# Minibinder swaps against RraB

The target was the ribonuclease E inhibitor RraB from Alteromonadaceae.

Target sequence: MVAAKLERIANSGIDISGAHEVEFEFLVNTQKLAKDLVRHFYHPDNSMRTAIKKNRSHSGYIVKLRIDSYLTIKAISENLVWLNKKAKSNFAELESWRVVLRT

Starting binder sequence: QDKEAFIDMAEVAKKFEKALKKGRKKGMSPPEAAEYAKNKVKEEYGVDDDDDDDDEDNDETLDKLAVLAVLPALLEIFQENGSAILIDFLQ

Folding the sequences together gives this model.
């Protein structure tokens, strides 16, 4: 799944060399759970940017996490494994990821 | 265009460390300096400890939640290892 998504991104004409800002999106049921999840994202070796939003389509909240990452299968997959462990341990569901494009 | 207010965890940690160092320079004990730093960071981001009320739909309140989530992680690292470890952690 990571490889196929990266292939689609590369085929869209985006230059995928170098580091990019990648956003991960999580679903949580309560405001407290959103705070708890963010508390556990802290990582000493990577600057992480986070936001909490109310889920407009469903009850609950959306937690967004942006990190800098190379767009390789290895880098994205390692982040997904780590983030899925955090999500499961904090009653959250890692829903999606995307590359943040600057216009 | 996108008006989402993302909270940079490293930036919060840097502001916390700066305030911690300032408190220690004023003669505060390590626990006192940590409380001082927490309060200074909360003040800078407009955060109140009494945000346990049931205001559920305010985007400004939600932005402040990210700061409130990061501060306990920083305090835990400081309590565990002291200020020197926090400095290494930030750099």
């Amino acid at each position: 799944m990571v490889a196929a998504k990266l292939e689609r991104i590369a085929n869209s004409g985006i230059d995928i060399s170098g580091a990019h800002e990648v956003e991960f999106e999580f679903l949580v049921n309560t405001q407290k759970l959103a705070k708890d999840l963010v508390r556990h994202f802290y990582h000493p070796d990577n600057s992480m940017r986070t936001a909490i939003k109310k889920n407009r389509s469903h009850s609950g909240y959306i937690v967004k996490l942006r990190i800098d990452s190379y767009l390789t299968i290895k880098a994205i997959s390692e982040n997904l494994v780590w983030l899925n462990k955090k999500a499961k341990s904090n009653f959250a569901e890692l829903e999606s990821w995307r590359v943040v494009l600057r216009t | 265009q996108d008006k989402e207010a993302f909270i940079d965890m490293a930036e919060v940690a840097k502001k916390f460390e700066k305030a911690l160092k300032k408190g220690r320079k004023k003669g505060m004990s390590p626990p006192e300096a940590a409380e001082y730093a927490k309060n200074k960071v909360k003040e800078e981001y407009g955060v109140d400890d009494d945000d346990d009320d049931d205001d559920e739909d305010n985007d400004e309140t939600l932005d402040k939640l990210a700061v409130l989530a990061v501060l306990p992680a920083l305090l835990e690292i400081f309590q565990e290892n002291g200020s020197a470890i926090l400095i290494d952690f930030l750099q």

All structures and outcomes here were computed rather than measured, so every effect on binding is a prediction.

## 1. A66E

A66E put an acid in the binder's third helix. The starting design had no reliable pose on the target, so Ala66 had no assignable contacts. The swap was predicted to be deleterious and was dropped. The variant could not be placed reliably either, leaving no contacts to explain the loss.

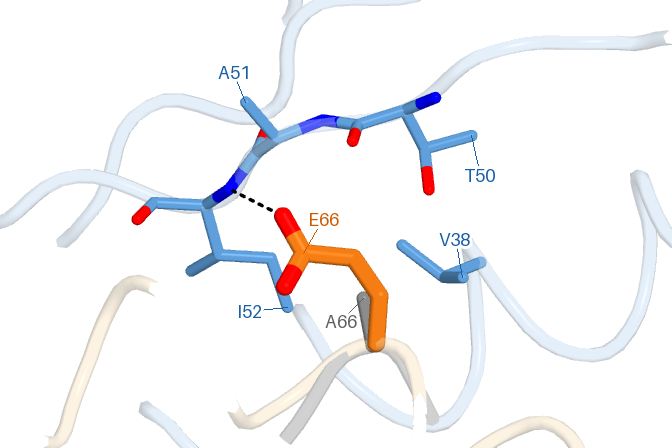
A66E near target Val38, Thr50, Ala51 and Ile52, with the old side chain gray, the new one orange and target residues blue. These views use one predicted model apiece and draw its polar contacts as dashes; the text follows the consensus of the predictions, so the two can differ.

## 2. M9S + L74I

Binder Met9 sat in helix 1 and Leu74 in helix 3, neither with known target contacts. Together, M9S + L74I gave a predicted gain and became the current lead.

The binder now took a defined pose. Ser9 and Ile74 both rested against target Tyr42, and Ser9 hydrogen-bonded to the backbone of target Met48 through its own backbone and its hydroxyl. A small polar residue probably suited this close approach of the chains, while isoleucine offered the ring a hydrophobic surface. Neither swap could be credited alone.

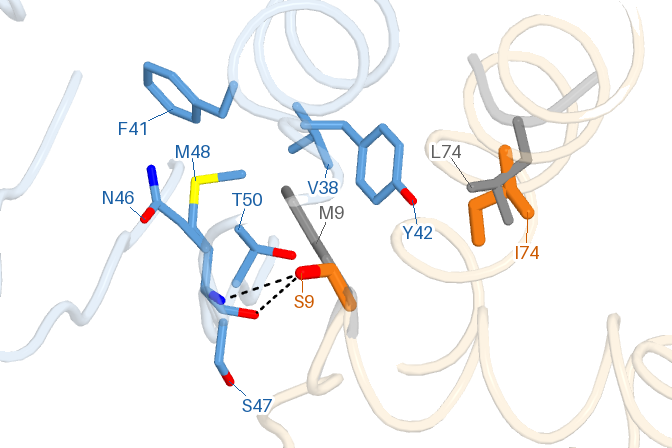
M9S + L74I with target Tyr42, Ser47, Met48 and their neighbors.

## 3. E4Y + A66V + P72A

Binder Glu4, in a loop, had no persistent target contact. In helix 3, Ala66 grazed target Val38, Thr50 and Ile52, and Pro72 just reached target Arg39. The three swaps were computed to be strongly unfavorable and were discarded. No reliable pose remained, so the loss could not be traced to any one of them.

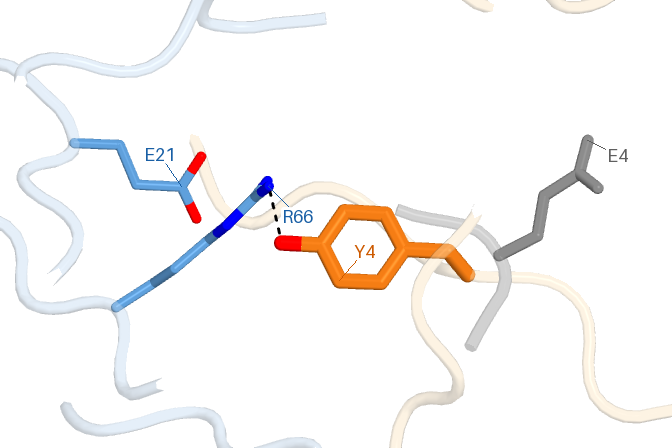
E4Y with target Glu21 and Arg66.

## 4. A73G

A73G removed the methyl group with which binder Ala73, in helix 3, leaned on target Tyr42. A large predicted loss followed, and the current lead stood. The binder no longer docked convincingly. Glycine adds flexibility, which this version of the helix, with proline immediately before it, may have tolerated poorly.

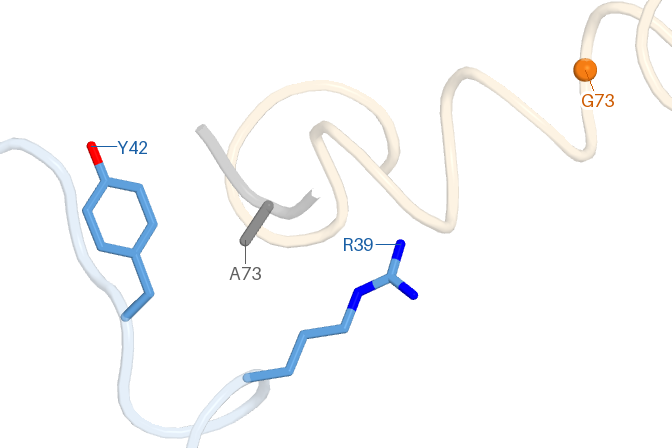
A73G laid onto the earlier design's pose, beside target Arg39 and Tyr42.

## 5. A10S

In binder helix 1, A10S added a hydroxyl where Ala10 lay against target Ser47. It was predicted to be neutral and was not kept. Ser10 preserved the contact and added a hydrogen bond to the same residue, which perhaps only repaid the cost of taking the hydroxyls away from water.

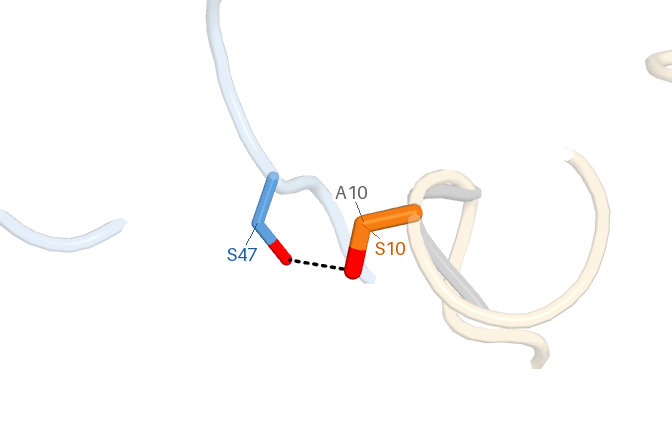
A10S next to target Ser47.

## 6. E4Y + F6W + E76D

Binder Glu4 had no steady partner, but its loop neighbor Phe6 lay across target Arg49, Thr50, Ala51, Lys64 and Arg66. Binder Glu76, in helix 3, formed a salt bridge with target Arg39. The combination was predicted to be strongly deleterious and was set aside. Its pose was uncertain. Altering an aromatic contact and a salt bridge together may have been too much for this interface, though no single cause was isolated.

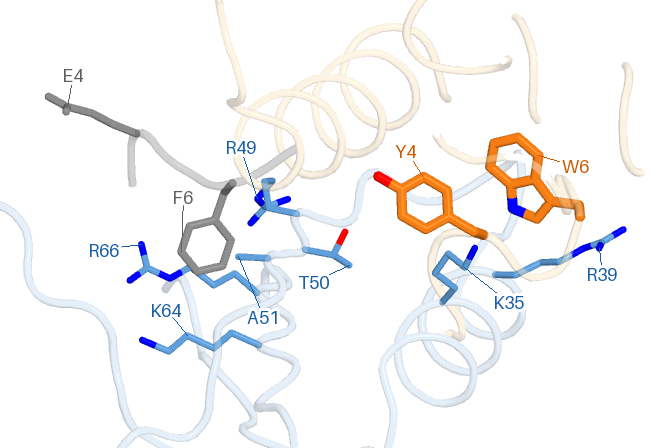
F6W + E4Y laid onto the earlier design's pose, with target residues including Arg49, Thr50, Ala51, Lys64 and Arg66.

## 7. F6W + L65A + A73G

This variant enlarged binder Phe6, which covered the target strands around Arg49 and Lys64. It also trimmed two helix 3 residues: Leu65, which met target Gln31 and Lys35, and Ala73, which met target Tyr42. The result was a predicted loss, leaving the current lead unchanged. No dependable pose emerged. Reduced packing along the helix was a plausible cause, but could not be separated from the tryptophan's effect.

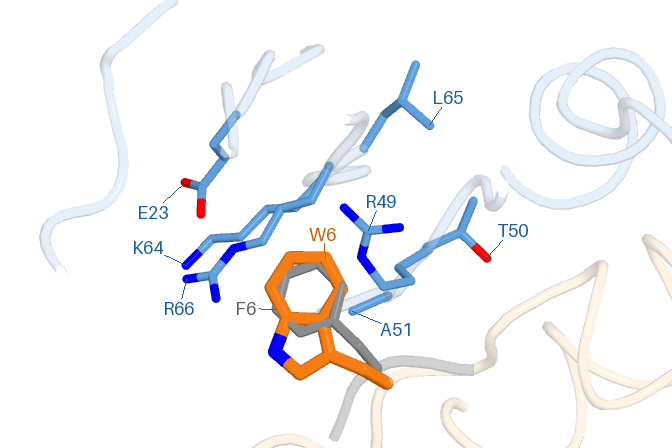
F6W among target residues including Glu23, Arg49, Ala51, Lys64 and Arg66.

## 8. P72A

P72A came alone this time, replacing the binder proline that lightly brushed target Arg39. It was computed to be strongly favorable and joined M9S + L74I in the current lead.

Ala72 packed against target Arg39, as binder Ala73 now did too, and binder Ala66 settled onto target Ile52. Proline lacks the amide hydrogen that a regular helix uses, so alanine probably let helix 3 sit better over several turns. The loss in variant 3 therefore seemed to depend on the accompanying swaps.

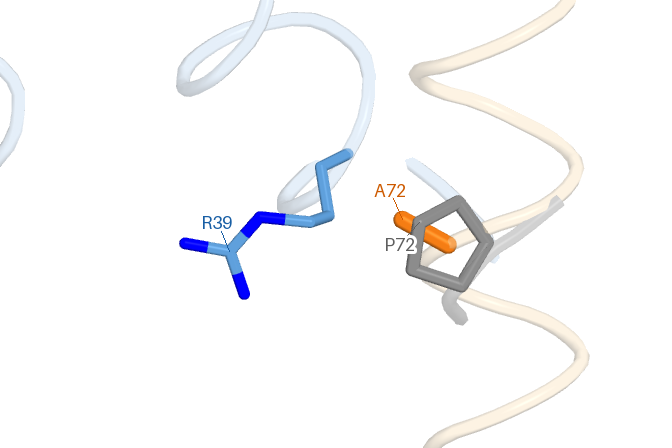
P72A beside target Arg39.

## 9. E4Y

E4Y placed an aromatic ring in the binder loop where Glu4 still had no lasting target contact. Predicted binding was essentially unchanged, and glutamate stayed. Tyr4 only skimmed target Lys53, presumably burying too little surface to matter.

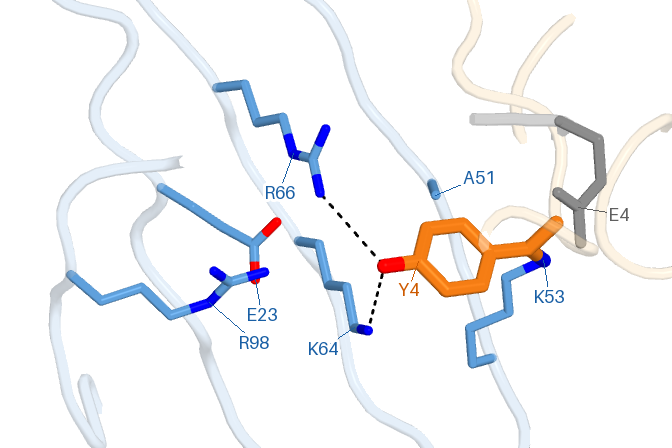
E4Y with target residues including Glu23, Lys53, Lys64 and Arg66.

## 10. L62Y

L62Y enlarged binder Leu62, a helix 3 residue nestled among target Gln31, Ile52, Lys53, Lys54 and Tyr61. The swap was computed to be unfavorable, so leucine was retained.

Tyr62 still met target Lys53, Lys54 and Tyr61 but gave up Gln31 and Ile52. In the nearby binder loop, Glu56 and Asp57 lost their hydrogen bonds to target Gln31, and Asp57 stopped packing against target Lys54. The long, flat ring apparently fitted less well than leucine and displaced the loop.

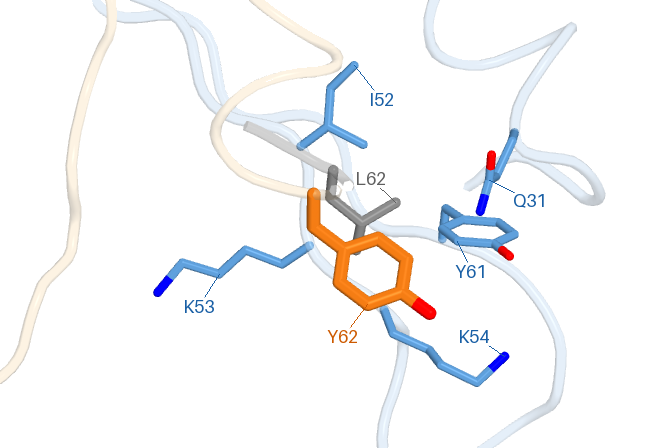
L62Y among target Gln31, Ile52, Lys53, Lys54 and Tyr61.

## 11. D8W + A73N + I77M

Binder Asp8, in a loop, hydrogen-bonded to target Ser47 and lay against Arg49. In binder helix 3, Ala73 contacted target Arg39 and Tyr42, while Ile77 contacted target Tyr42 and Pro44. Swapping all three brought a large predicted loss, and none was carried forward. The binder lost its defined placement. Removing a polar contact while reshaping the surface facing target Tyr42 could account for this, but each swap's share was unknown.

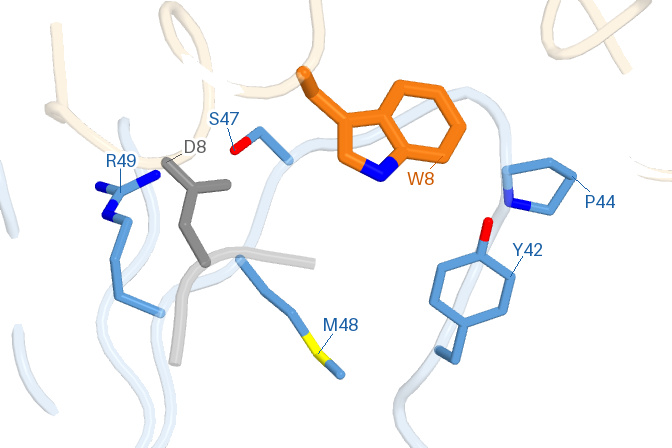
D8W laid onto the earlier design's pose, near target Tyr42, Pro44, Ser47, Met48 and Arg49.

## 12. F6W

Here F6W was the only swap, at the binder ring spanning target Arg49, Thr50, Ala51, Lys64 and Arg66. It was predicted to be neutral, and the current lead kept phenylalanine. Trp6 held the same contacts and also reached target Glu23. This patch seemed to accept either aromatic, with no reward for extra size.

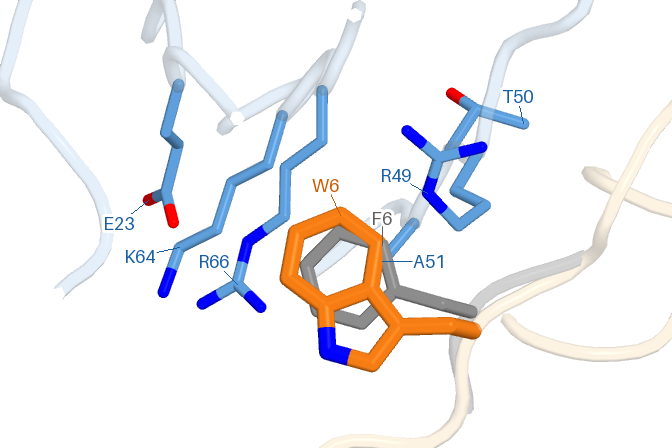
F6W against target Glu23, Arg49, Thr50, Ala51, Lys64 and Arg66.

## 13. A10S + A69L + E76D

Before these swaps, binder Ala10 touched target Ser47, binder Ala69 in helix 3 sat against target Lys35 and Val38, and binder Glu76 paired with target Arg39. The variant was computed to be strongly unfavorable and was dropped. It had no trustworthy pose. Since A10S had been neutral on an earlier lead and E76D preserved the charge, crowding by Leu69 between the helices was the likeliest explanation, although it was not tested alone.

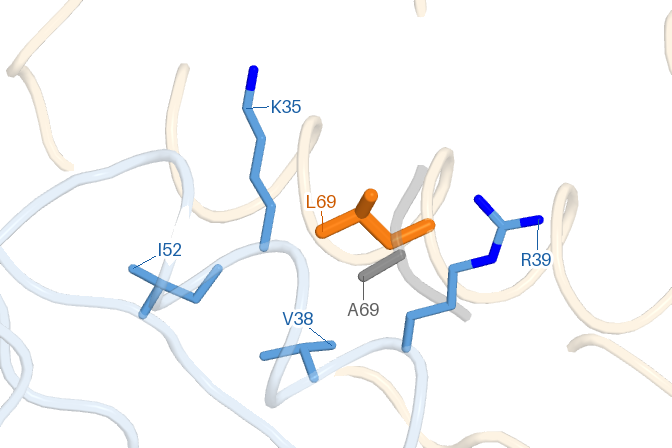
A69L with target Lys35, Val38, Arg39 and Ile52.

## 14. A73G

A73G returned on a binder that now carried Ala72, with Ala73 resting on target Arg39 and Tyr42. This time it was predicted to be beneficial and entered the current lead.

Gly73 made only glancing contact with those two residues, and binder Asp8 lost its hydrogen bond to target Ser47, so the contacts did not explain the gain. The sole difference from variant 4 was P72A, suggesting that the helix could afford a glycine once the adjacent proline was gone.

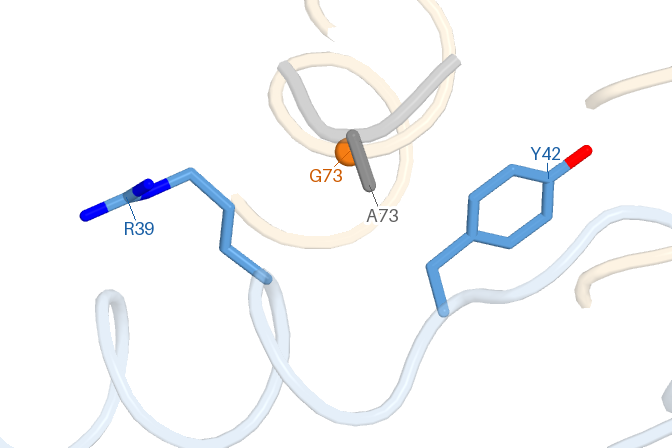
A73G beside target Arg39 and Tyr42.

## 15. A66V + I85M

Binder Ala66 lay against target Ile52, whereas binder Ile85, in a loop, had no regular partner. The pair of swaps produced a predicted loss and was not adopted.

Val66 spread onto target Thr50 and Ala51 as well as Ile52, and Met85 found no steady contact. Binder Asp8 regained its hydrogen bond to target Ser47 and binder Ala10 packed there, but binder Ser9 lost its packing against target Met48. The branched valine may have shifted the binder in a tight space, though an effect of Met85 could not be excluded.

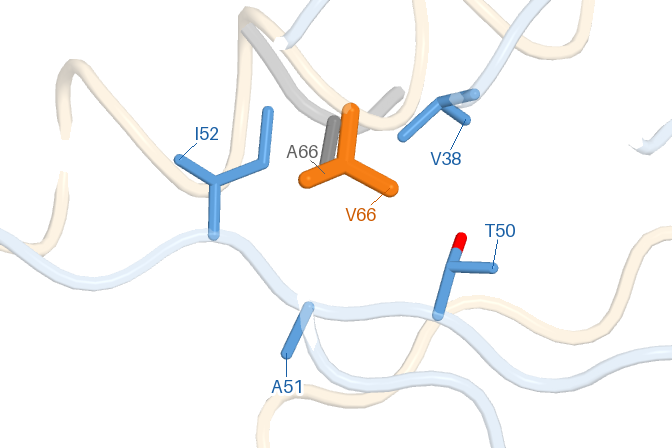
A66V near target Val38, Thr50, Ala51 and Ile52.

## 16. D54S + A69G + E76D

All three swaps shortened binder side chains. Asp54, in a loop, grazed target Gln31; Ala69 pressed on target Lys35 and Val38; and Glu76 formed the salt bridge to target Arg39. The set was computed to be favorable, and all three passed into the current lead.

Ser54 remained marginal, and Gly69 lightly touched target Lys35, Val38 and Arg39. Binder Asp76 kept the salt bridge and also packed against the arginine. Binder Leu68 gained contact with target Lys35, and binder Asp8 recovered its hydrogen bond to target Ser47. Smaller residues may have let the helices draw closer, consistent with variant 13, but the credit belonged to the set.

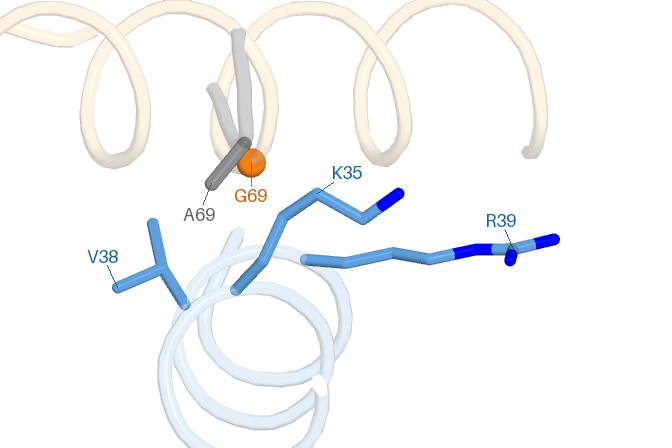
A69G facing target Lys35, Val38 and Arg39.

## 17. E4Y + A66V

In the current lead, binder Glu4 now formed salt bridges with target Lys64 and Arg66, despite lying near the like charge of target Glu23. Binder Ala66 still met target Ile52. Replacing both was predicted to be strongly deleterious, and neither swap was kept. The variant could not be docked with confidence. Tyrosine removed a charge that had found partners since variant 9, and valine may have crowded the helix contact; either or both could have been responsible.

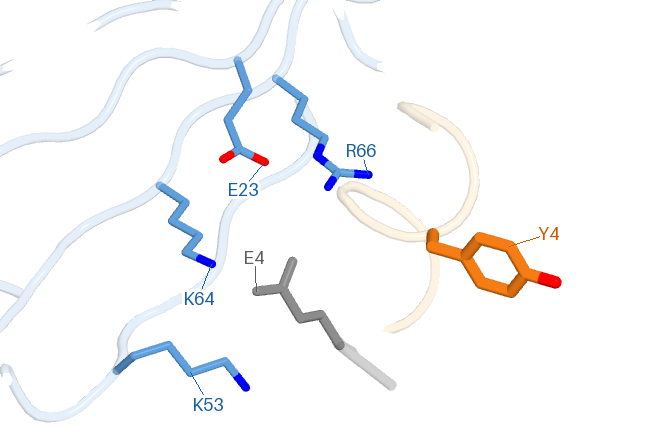
E4Y laid onto the earlier design's pose, with target Glu23, Lys53, Lys64 and Arg66.

## The resulting design

Variant 16 was the best overall, carrying M9S + D54S + A69G + P72A + A73G + L74I + E76D. It showed a large predicted gain over the start and a confidently modeled interface.

Final binder sequence: QDKEAFIDSAEVAKKFEKALKKGRKKGMSPPEAAEYAKNKVKEEYGVDDDDDDSDEDNDETLDKLAVLGVLAGILDIFQENGSAILIDFLQ

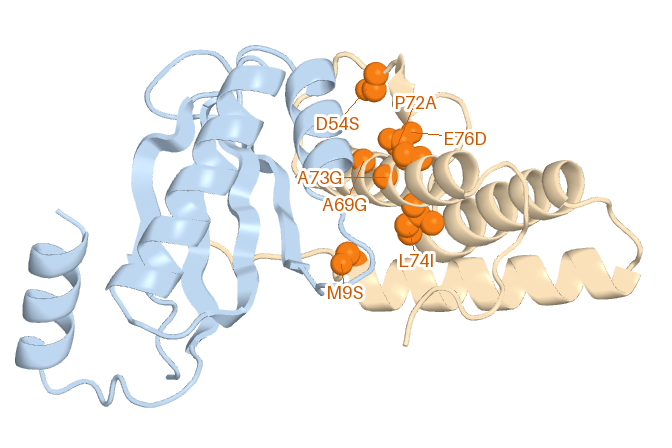
The whole final complex, with the target pale blue, the binder pale orange and side chains that differ from the start as orange spheres.

## What the predictions favored

The predictions favored a binder whose helix 3 lay close against the target, with small residues on the facing side: alanine at 66 and 72, and glycine at 69 and 73. Replacing Pro72 gave the largest single predicted gain, and Gly73 helped only afterward. Aliphatic side chains flanked this stretch, with binder Leu62 and Leu65 on target Gln31 and Ile52, Leu68 on target Lys35, and Ile74 and Ile77 on target Tyr42.

Along the target's strands, the models favored an aromatic at binder position 6 and backbone hydrogen bonds from Ile7 to target Thr50 and from the small, polar Ser9 to target Met48. Acidic binder residues matched the basic surface: Glu4 with target Lys64 and Arg66, and Asp52, Asp57, Asp63 and Asp76 with target Lys35, Lys54, Lys53 and Arg39, respectively.

The choices to avoid in the binder were proline at 72, tyrosine at 62 and probably anything larger than alanine at 66 or 69, although most of that last evidence came from combined swaps. Extra contacts from Ser10 or Trp6 brought no predicted benefit.